Side-chain replacements in a nanobody against a Providencia helix-turn-helix protein

The target was a helix-turn-helix domain-containing protein from Providencia. Its binding site was a helical surface mixing arginines, acidic residues and exposed hydrophobic side chains.

Target sequence: MGIKARYGKETPLTSKQHLAQAVGRQIYLTRRGRGLTGSELAEKLGVSQQQVSRYERGVCRIDVDALVYLLNQLNVPLDVFFHDVSLTLKELSPETYAQYHSLFSPVVNLTRDQYVLMKANHYFN

Starting nanobody (VHH), numbered sequentially along the chain: QVQLVESGGGMVQPGGSLRLSCAASGFTFSSYYMSWVRRAPGKGPEWVSYISTSSSLIIYADSVKGRFTISRDNAKNTLYLQMNSLKPEDTALYYCARESISGVGGFDYWGQGTQVTVSS

The predicted pose of the binder on its target:
Amino acid sequence: MGIKARYGKETPLTSKQHLAQAVGRQIYLTRRGRGLTGSELAEKLGVSQQQVSRYERGVCRIDVDALVYLLNQLNVPLDVFFHDVSLTLKELSPETYAQYHSLFSPVVNLTRDQYVLMKANHYFN
Amino acid sequence: QVQLVESGGGMVQPGGSLRLSCAASGFTFSSYYMSWVRRAPGKGPEWVSYISTSSSLIIYADSVKGRFTISRDNAKNTLYLQMNSLKPEDTALYYCARESISGVGGFDYWGQGTQVTVSS
């Protein structure tokens, strides 16, 4: 999967681009899980709807402070969010996932029971 | 060419259960993220649940968490939604939807839907 070039040929995504896609996709899925439109999230963040779309598509970087603010507004624990990012990344690019595996170790080594409980406590509260 | 055919809807009383199925054809099912979307009478579409290609990532709308379970069988090209503890507000036409290849911004195909009616 890649970005189409000017003449219809696709260019493979870089590791950074896959990471940005994984983060952005997880923002999108988190927003959808809260039942929020892109406009409603934009209002919460104090940015335009177009900026939210750019974050979600992974075509621009989101600053760490903006991400922390976003997760606080959506009441999503950081470890839950990045656990899900790592799973999305693994599906998008196993190579990129392997490159960052040691960084994700604390969140990907949860047992299935611990993960289910963590998600249940978060998504039900 | 792409086809998604939902089944398993019906009438149930509050607290009841139903299992929806979606038969996929005309594309490589195992390569696509899938969702369930519903449309209640007089309302716009509401996303219900999302499942990744390997089932490793599953997300639910807040309104159905703890009551609904999404699953898939890639060998049978079939998506499922187990719905337990059904409420009148779950009454809707339920669609099986294929997530866009970009992974954000909507669905590129869905079926005709299967009706779920929850009433006493």

All structures and binding effects described here were predicted by computation, and none was measured in a laboratory. Each candidate was built from, and compared with, the best design so far, called the parent.

The first candidate carried T53I+G105P+F107P. Thr53 in CDR2 had hydrogen-bonded to target Glu91 through backbone and side chain, while Gly105 and Phe107 in CDR3 had grazed target Tyr28 and Arg32, respectively. With these replacements, the modelled association improved greatly, and all were kept. Ile53 retained the backbone bond, and Pro105 lay against target Tyr28, Glu56 and Arg57. The pose shifted: target Arg25 traded hydrogen bonds with binder Tyr33 and Ser102 for the binder's Ser100 backbone, and binder Glu99 lost its salt bridge to target Arg32. The prolines may have stiffened the loop while improving packing, although no replacement was tested alone.

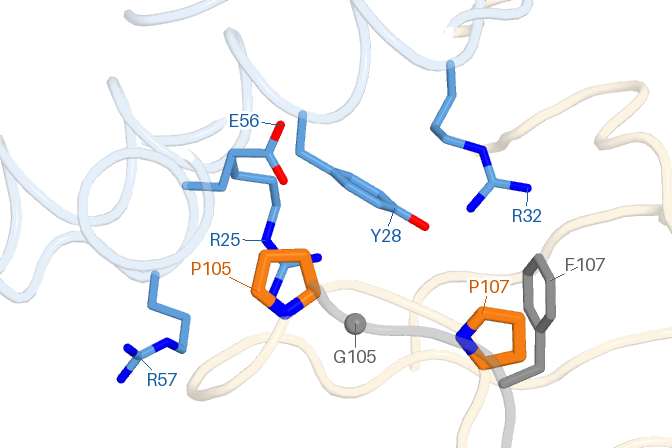
G105P+F107P near target Tyr28, Arg32, Glu56 and Arg57, with old side chains gray, new ones orange and target residues blue. The close-ups each come from a single predicted structure, whose polar contacts are dashed; the description keeps to bonds found in a majority of the models.

S102Q+V104A changed a CDR3 serine that skimmed target Gln21, Arg25 and Leu92, and a valine resting on target Arg57. In the screen, the pair was predicted to strengthen binding, and this candidate became the parent. Ala104 still met target Arg57, and Gln102 only brushed target Arg25, so the contacts did not explain the gain.

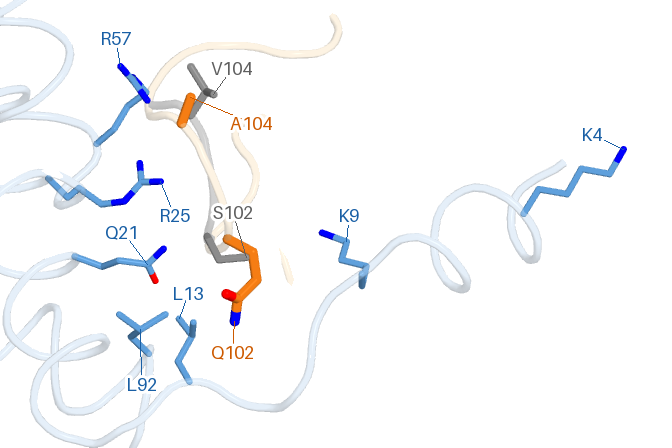
S102Q+V104A beside target Gln21, Arg25, Arg57 and Leu92.

Q102G+G106F replaced that glutamine, lightly touching target Arg25, and a glycine bordering target Arg25 and Tyr28. In the predictions, this variant performed far worse than the parent. No reliable pose emerged. Glycine may have loosened the loop, or phenylalanine may have lacked room.

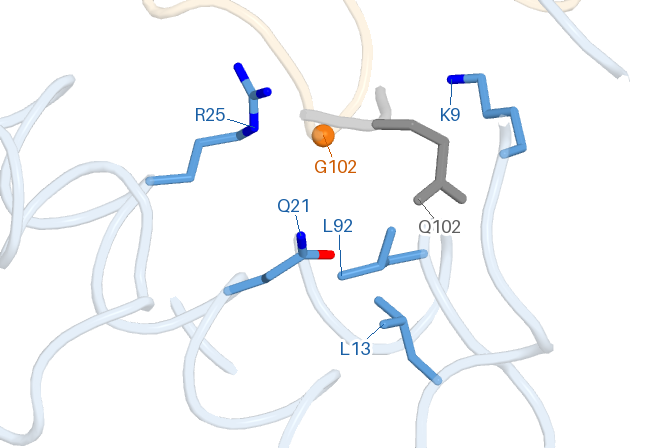
Q102G laid onto the parent's pose, near target Gln21, Arg25 and Leu92.

I53T+Q102S+P105Q restored the starting residues beside target Glu91 and Arg25, and replaced the proline seated against target Arg25, Tyr28, Glu56 and Arg57. With these changes, the computed association deteriorated sharply. The nanobody could not be placed with confidence. Loss of the proline ring was a plausible cause, but the reversions could also have contributed.

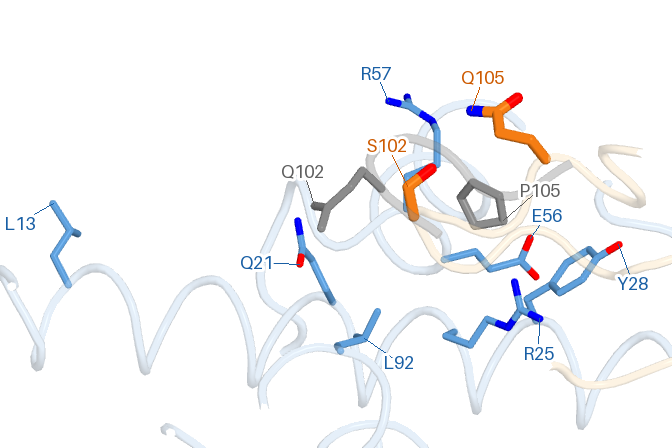
P105Q+Q102S with target Arg25, Tyr28, Glu56 and Arg57.

S56V+L57G altered CDR2, where Ser56 had hydrogen-bonded to target Glu91 and Leu57 had leaned on target Asp84 and Leu87. The pair was predicted to weaken binding severely. Its pose was uncertain, perhaps because valine lacks a hydroxyl and glycine offers no side chain for packing.

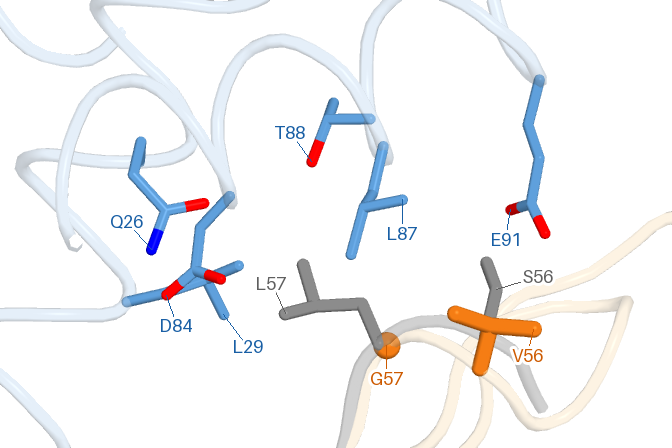
S56V+L57G laid onto the parent's pose, near target Asp84, Leu87 and Glu91.

I53N+S54K+P105I replaced Ile53 and Ser54, both hydrogen-bonded to target Glu91, and the proline covering the patch around target Tyr28. This candidate fared far worse than the parent in the computation. It had no dependable pose. Despite its complementary charge, lysine may have been too long to mimic serine's bond, and isoleucine could not restrain the backbone as proline does.

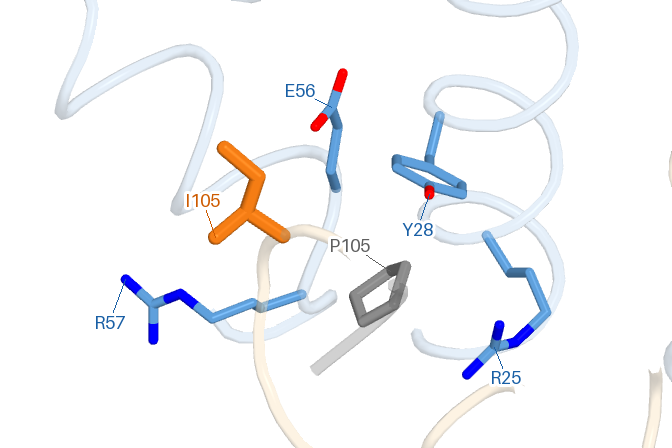
P105I laid onto the parent's pose, against target Arg25, Tyr28, Glu56 and Arg57.

P105I+P107N exchanged both CDR3 prolines, the first lying against target Tyr28 and its neighbors, the second just reaching that tyrosine. With this pair, the predicted association deteriorated markedly. No convincing complex was obtained, consistent with the prolines holding the loop in shape.

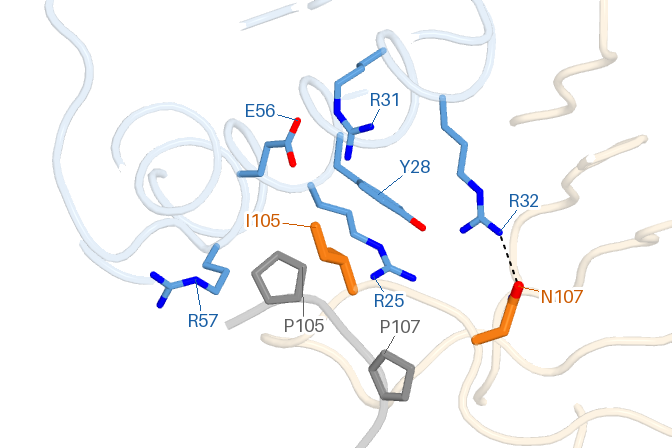
P105I+P107N near target Arg25, Tyr28, Glu56 and Arg57.

I101S+G103E+G106D changed CDR3 residues that lightly touched target Arg25 and, respectively, target Leu92, Gln21 and Tyr28. The screen predicted much weaker binding. The pose was unresolved. Acidic groups can pair with arginine, but these may have crowded the loop or disfavored backbone angles that glycine permits.

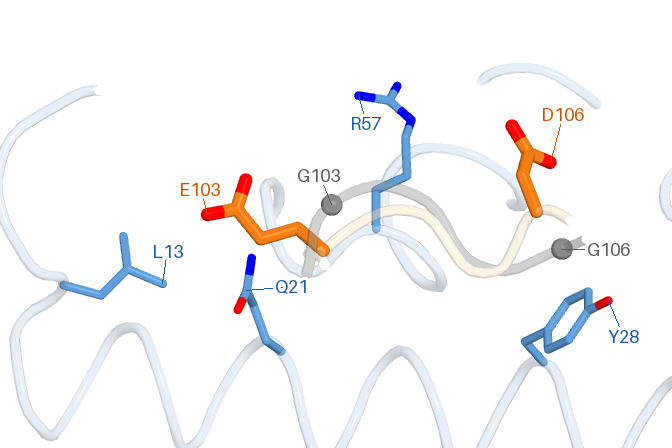
G103E+G106D laid onto the parent's pose, near target Gln21, Tyr28 and Arg57.

G103Q+P107M replaced a glycine at the edge of target Gln21 and Arg25, and the proline grazing target Tyr28. Against the modelled target, this variant performed far worse than the parent. It gave no trustworthy pose. Because the old contacts were so light, an altered loop shape seemed the likelier cause.

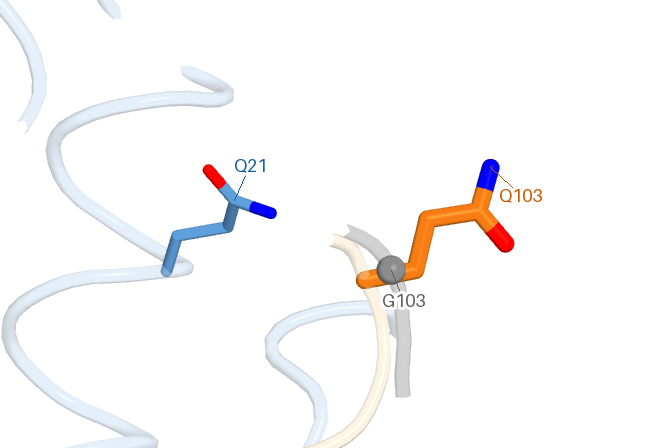
G103Q beside target Gln21.

I53K+G103S changed the same glycine along with the isoleucine whose backbone bonded to target Glu91. With these replacements, the computed association worsened greatly. Lys53 nevertheless kept that bond, added a hydrogen bond to the glutamate's backbone and packed against it, while Ser103 brushed target Gln21 and Arg57. The contacts did not account for the loss, though removing Gly103 may again have disturbed the loop.

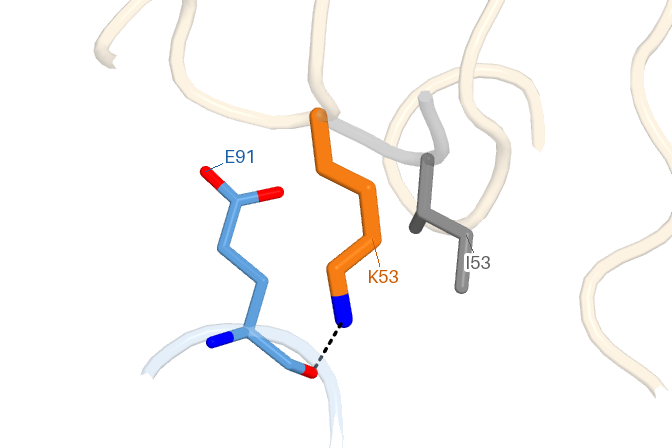
I53K beside target Glu91.

Y33D+I101N replaced the CDR1 tyrosine resting on target Arg25 and the isoleucine skimming target Arg25 and Leu92. The pair was predicted to weaken binding substantially. Asp33 formed a salt bridge with target Arg25 but sat near the like-charged target Glu91, and Asn101 made no lasting contact. Binder Ile53 exchanged its backbone bond to that glutamate for packing, and binder Glu99 regained its bridge to target Arg32. Repulsion and lost aromatic packing may have outweighed the new ion pairs.

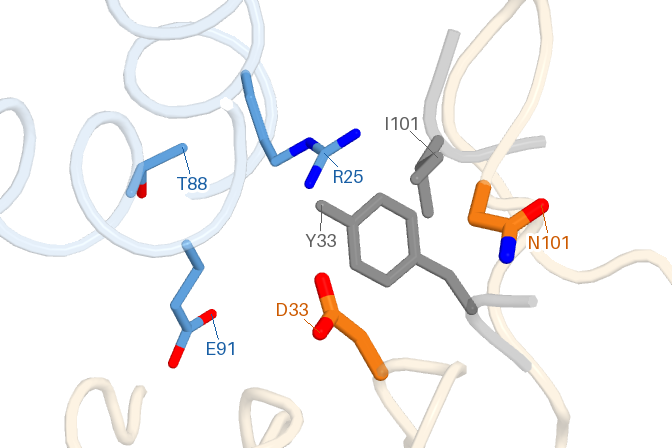
Y33D+I101N with target Arg25, Thr88 and Glu91.

Y33R+L57Q changed that tyrosine together with the leucine lying on target Asp84 and Leu87. The variant's predicted performance fell far below the parent's. No pose could be assigned confidently. Arg33 may have repelled target Arg25, and polar glutamine was probably a poor substitute for leucine.

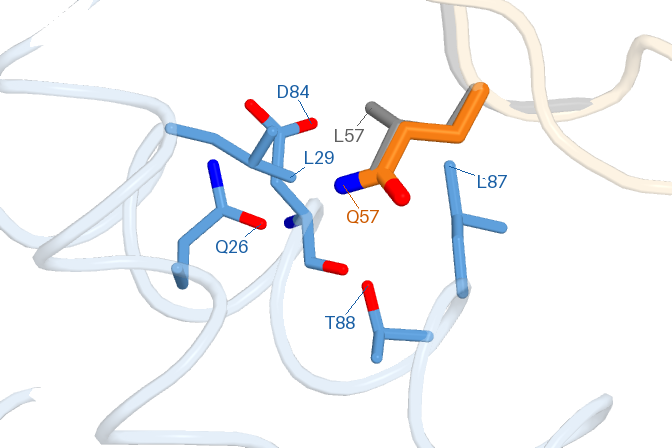
L57Q laid onto the parent's pose, near target Leu29, Asp84 and Leu87.

Y50V+I101N replaced the CDR2 tyrosine covering target Leu29 and, again, the isoleucine near target Arg25 and Leu92. With this pair, the modelled association deteriorated steeply. Val50 still reached target Leu29 and Asn101 grazed target Arg25, but binder Leu57 lost its packing against target Leu87. The smaller valine may have supported this hydrophobic patch less well, although I101N had also appeared in an earlier large loss.

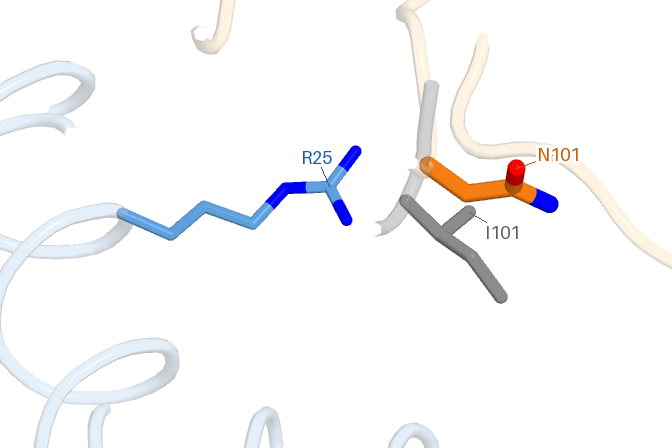
I101N beside target Arg25.

Y33Q+S54D replaced the tyrosine against target Arg25 and the serine hydrogen-bonded to target Glu91. In the screen, the pair was predicted to weaken binding greatly. The complex was poorly defined, plausibly because aspartate faced another acid and glutamine lacked the ring's broad surface.

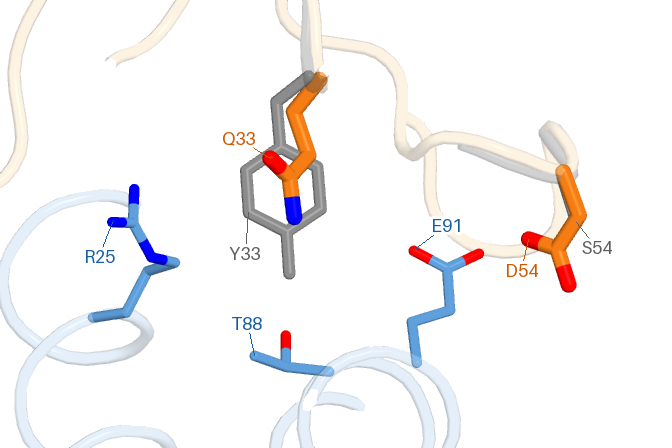
Y33Q+S54D laid onto the parent's pose, near target Arg25, Thr88 and Glu91.

S52N+S100D changed Ser52, hydrogen-bonded to target Glu91, and Ser100, whose backbone bonded to target Arg25. This variant performed better than the parent in the predictions and was retained. Both bonds persisted, and Asn52 also packed against target Glu91, while binder Ser56 lost its bond to that residue. The added packing, or a negative charge near the arginine, may have helped, although Asp100 formed no salt bridge and the replacements were not separated.

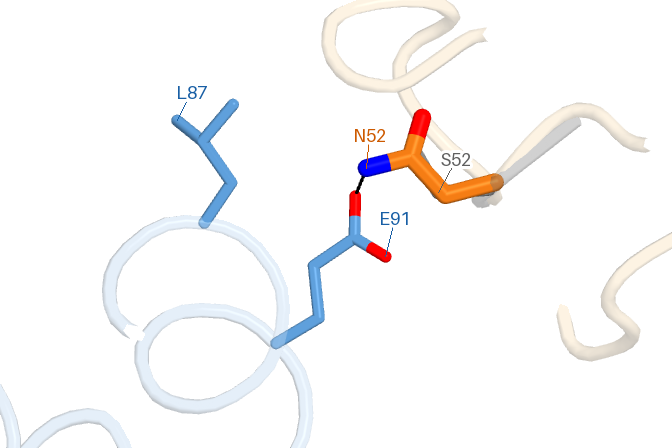
S52N beside target Leu87 and Glu91.

This last candidate was the best overall. It carried S52N+T53I+S100D+S102Q+V104A+G105P+F107P, had a confidently modelled interface and was predicted to bind far better than the starting nanobody.

Final sequence: QVQLVESGGGMVQPGGSLRLSCAASGFTFSSYYMSWVRRAPGKGPEWVSYINISSSLIIYADSVKGRFTISRDNAKNTLYLQMNSLKPEDTALYYCAREDIQGAPGPDYWGQGTQVTVSS

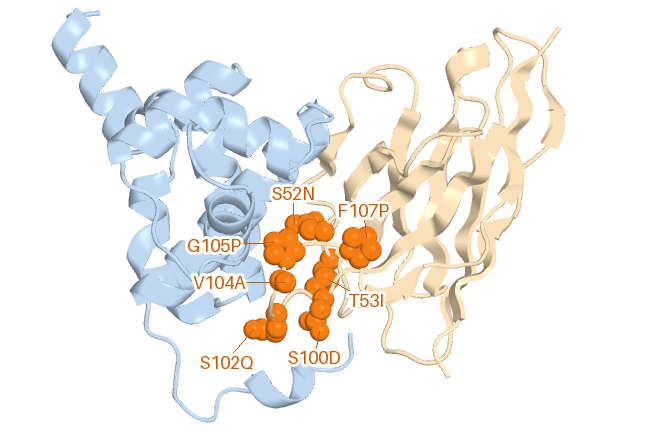
The final complex, with the target pale blue, the binder pale orange and side chains that differ from the start as orange spheres.

The predictions favored a binder that met target Glu91 with compact, neutral hydrogen-bonding side chains, Asn52 and Ser54, supported by the backbone at binder positions 53 and 54. Target Arg25 was matched by the binder's Tyr33 ring, Glu99 carboxylate and Asp100 backbone. Large hydrophobic side chains suited the target's leucines, with binder Tyr50 and Ile59 on target Leu29 and binder Leu57 on target Leu87. In the framework, Trp47 lay against target Arg32 and Gly33, and Asp62 paired with target Arg34, though neither binder position was varied.

In CDR3, the predictions favored Pro105 on the patch around target Tyr28 and Ala104 against target Arg57, within a loop retaining Ile101, Gly103, Gly106 and Pro107. They disfavored candidates that replaced those prolines or glycines, put a charge at binder position 33 or 54, or reduced the hydrophobic bulk at binder position 50, 57 or 101. Because every candidate combined replacements, these preferences for individual positions remained inferences.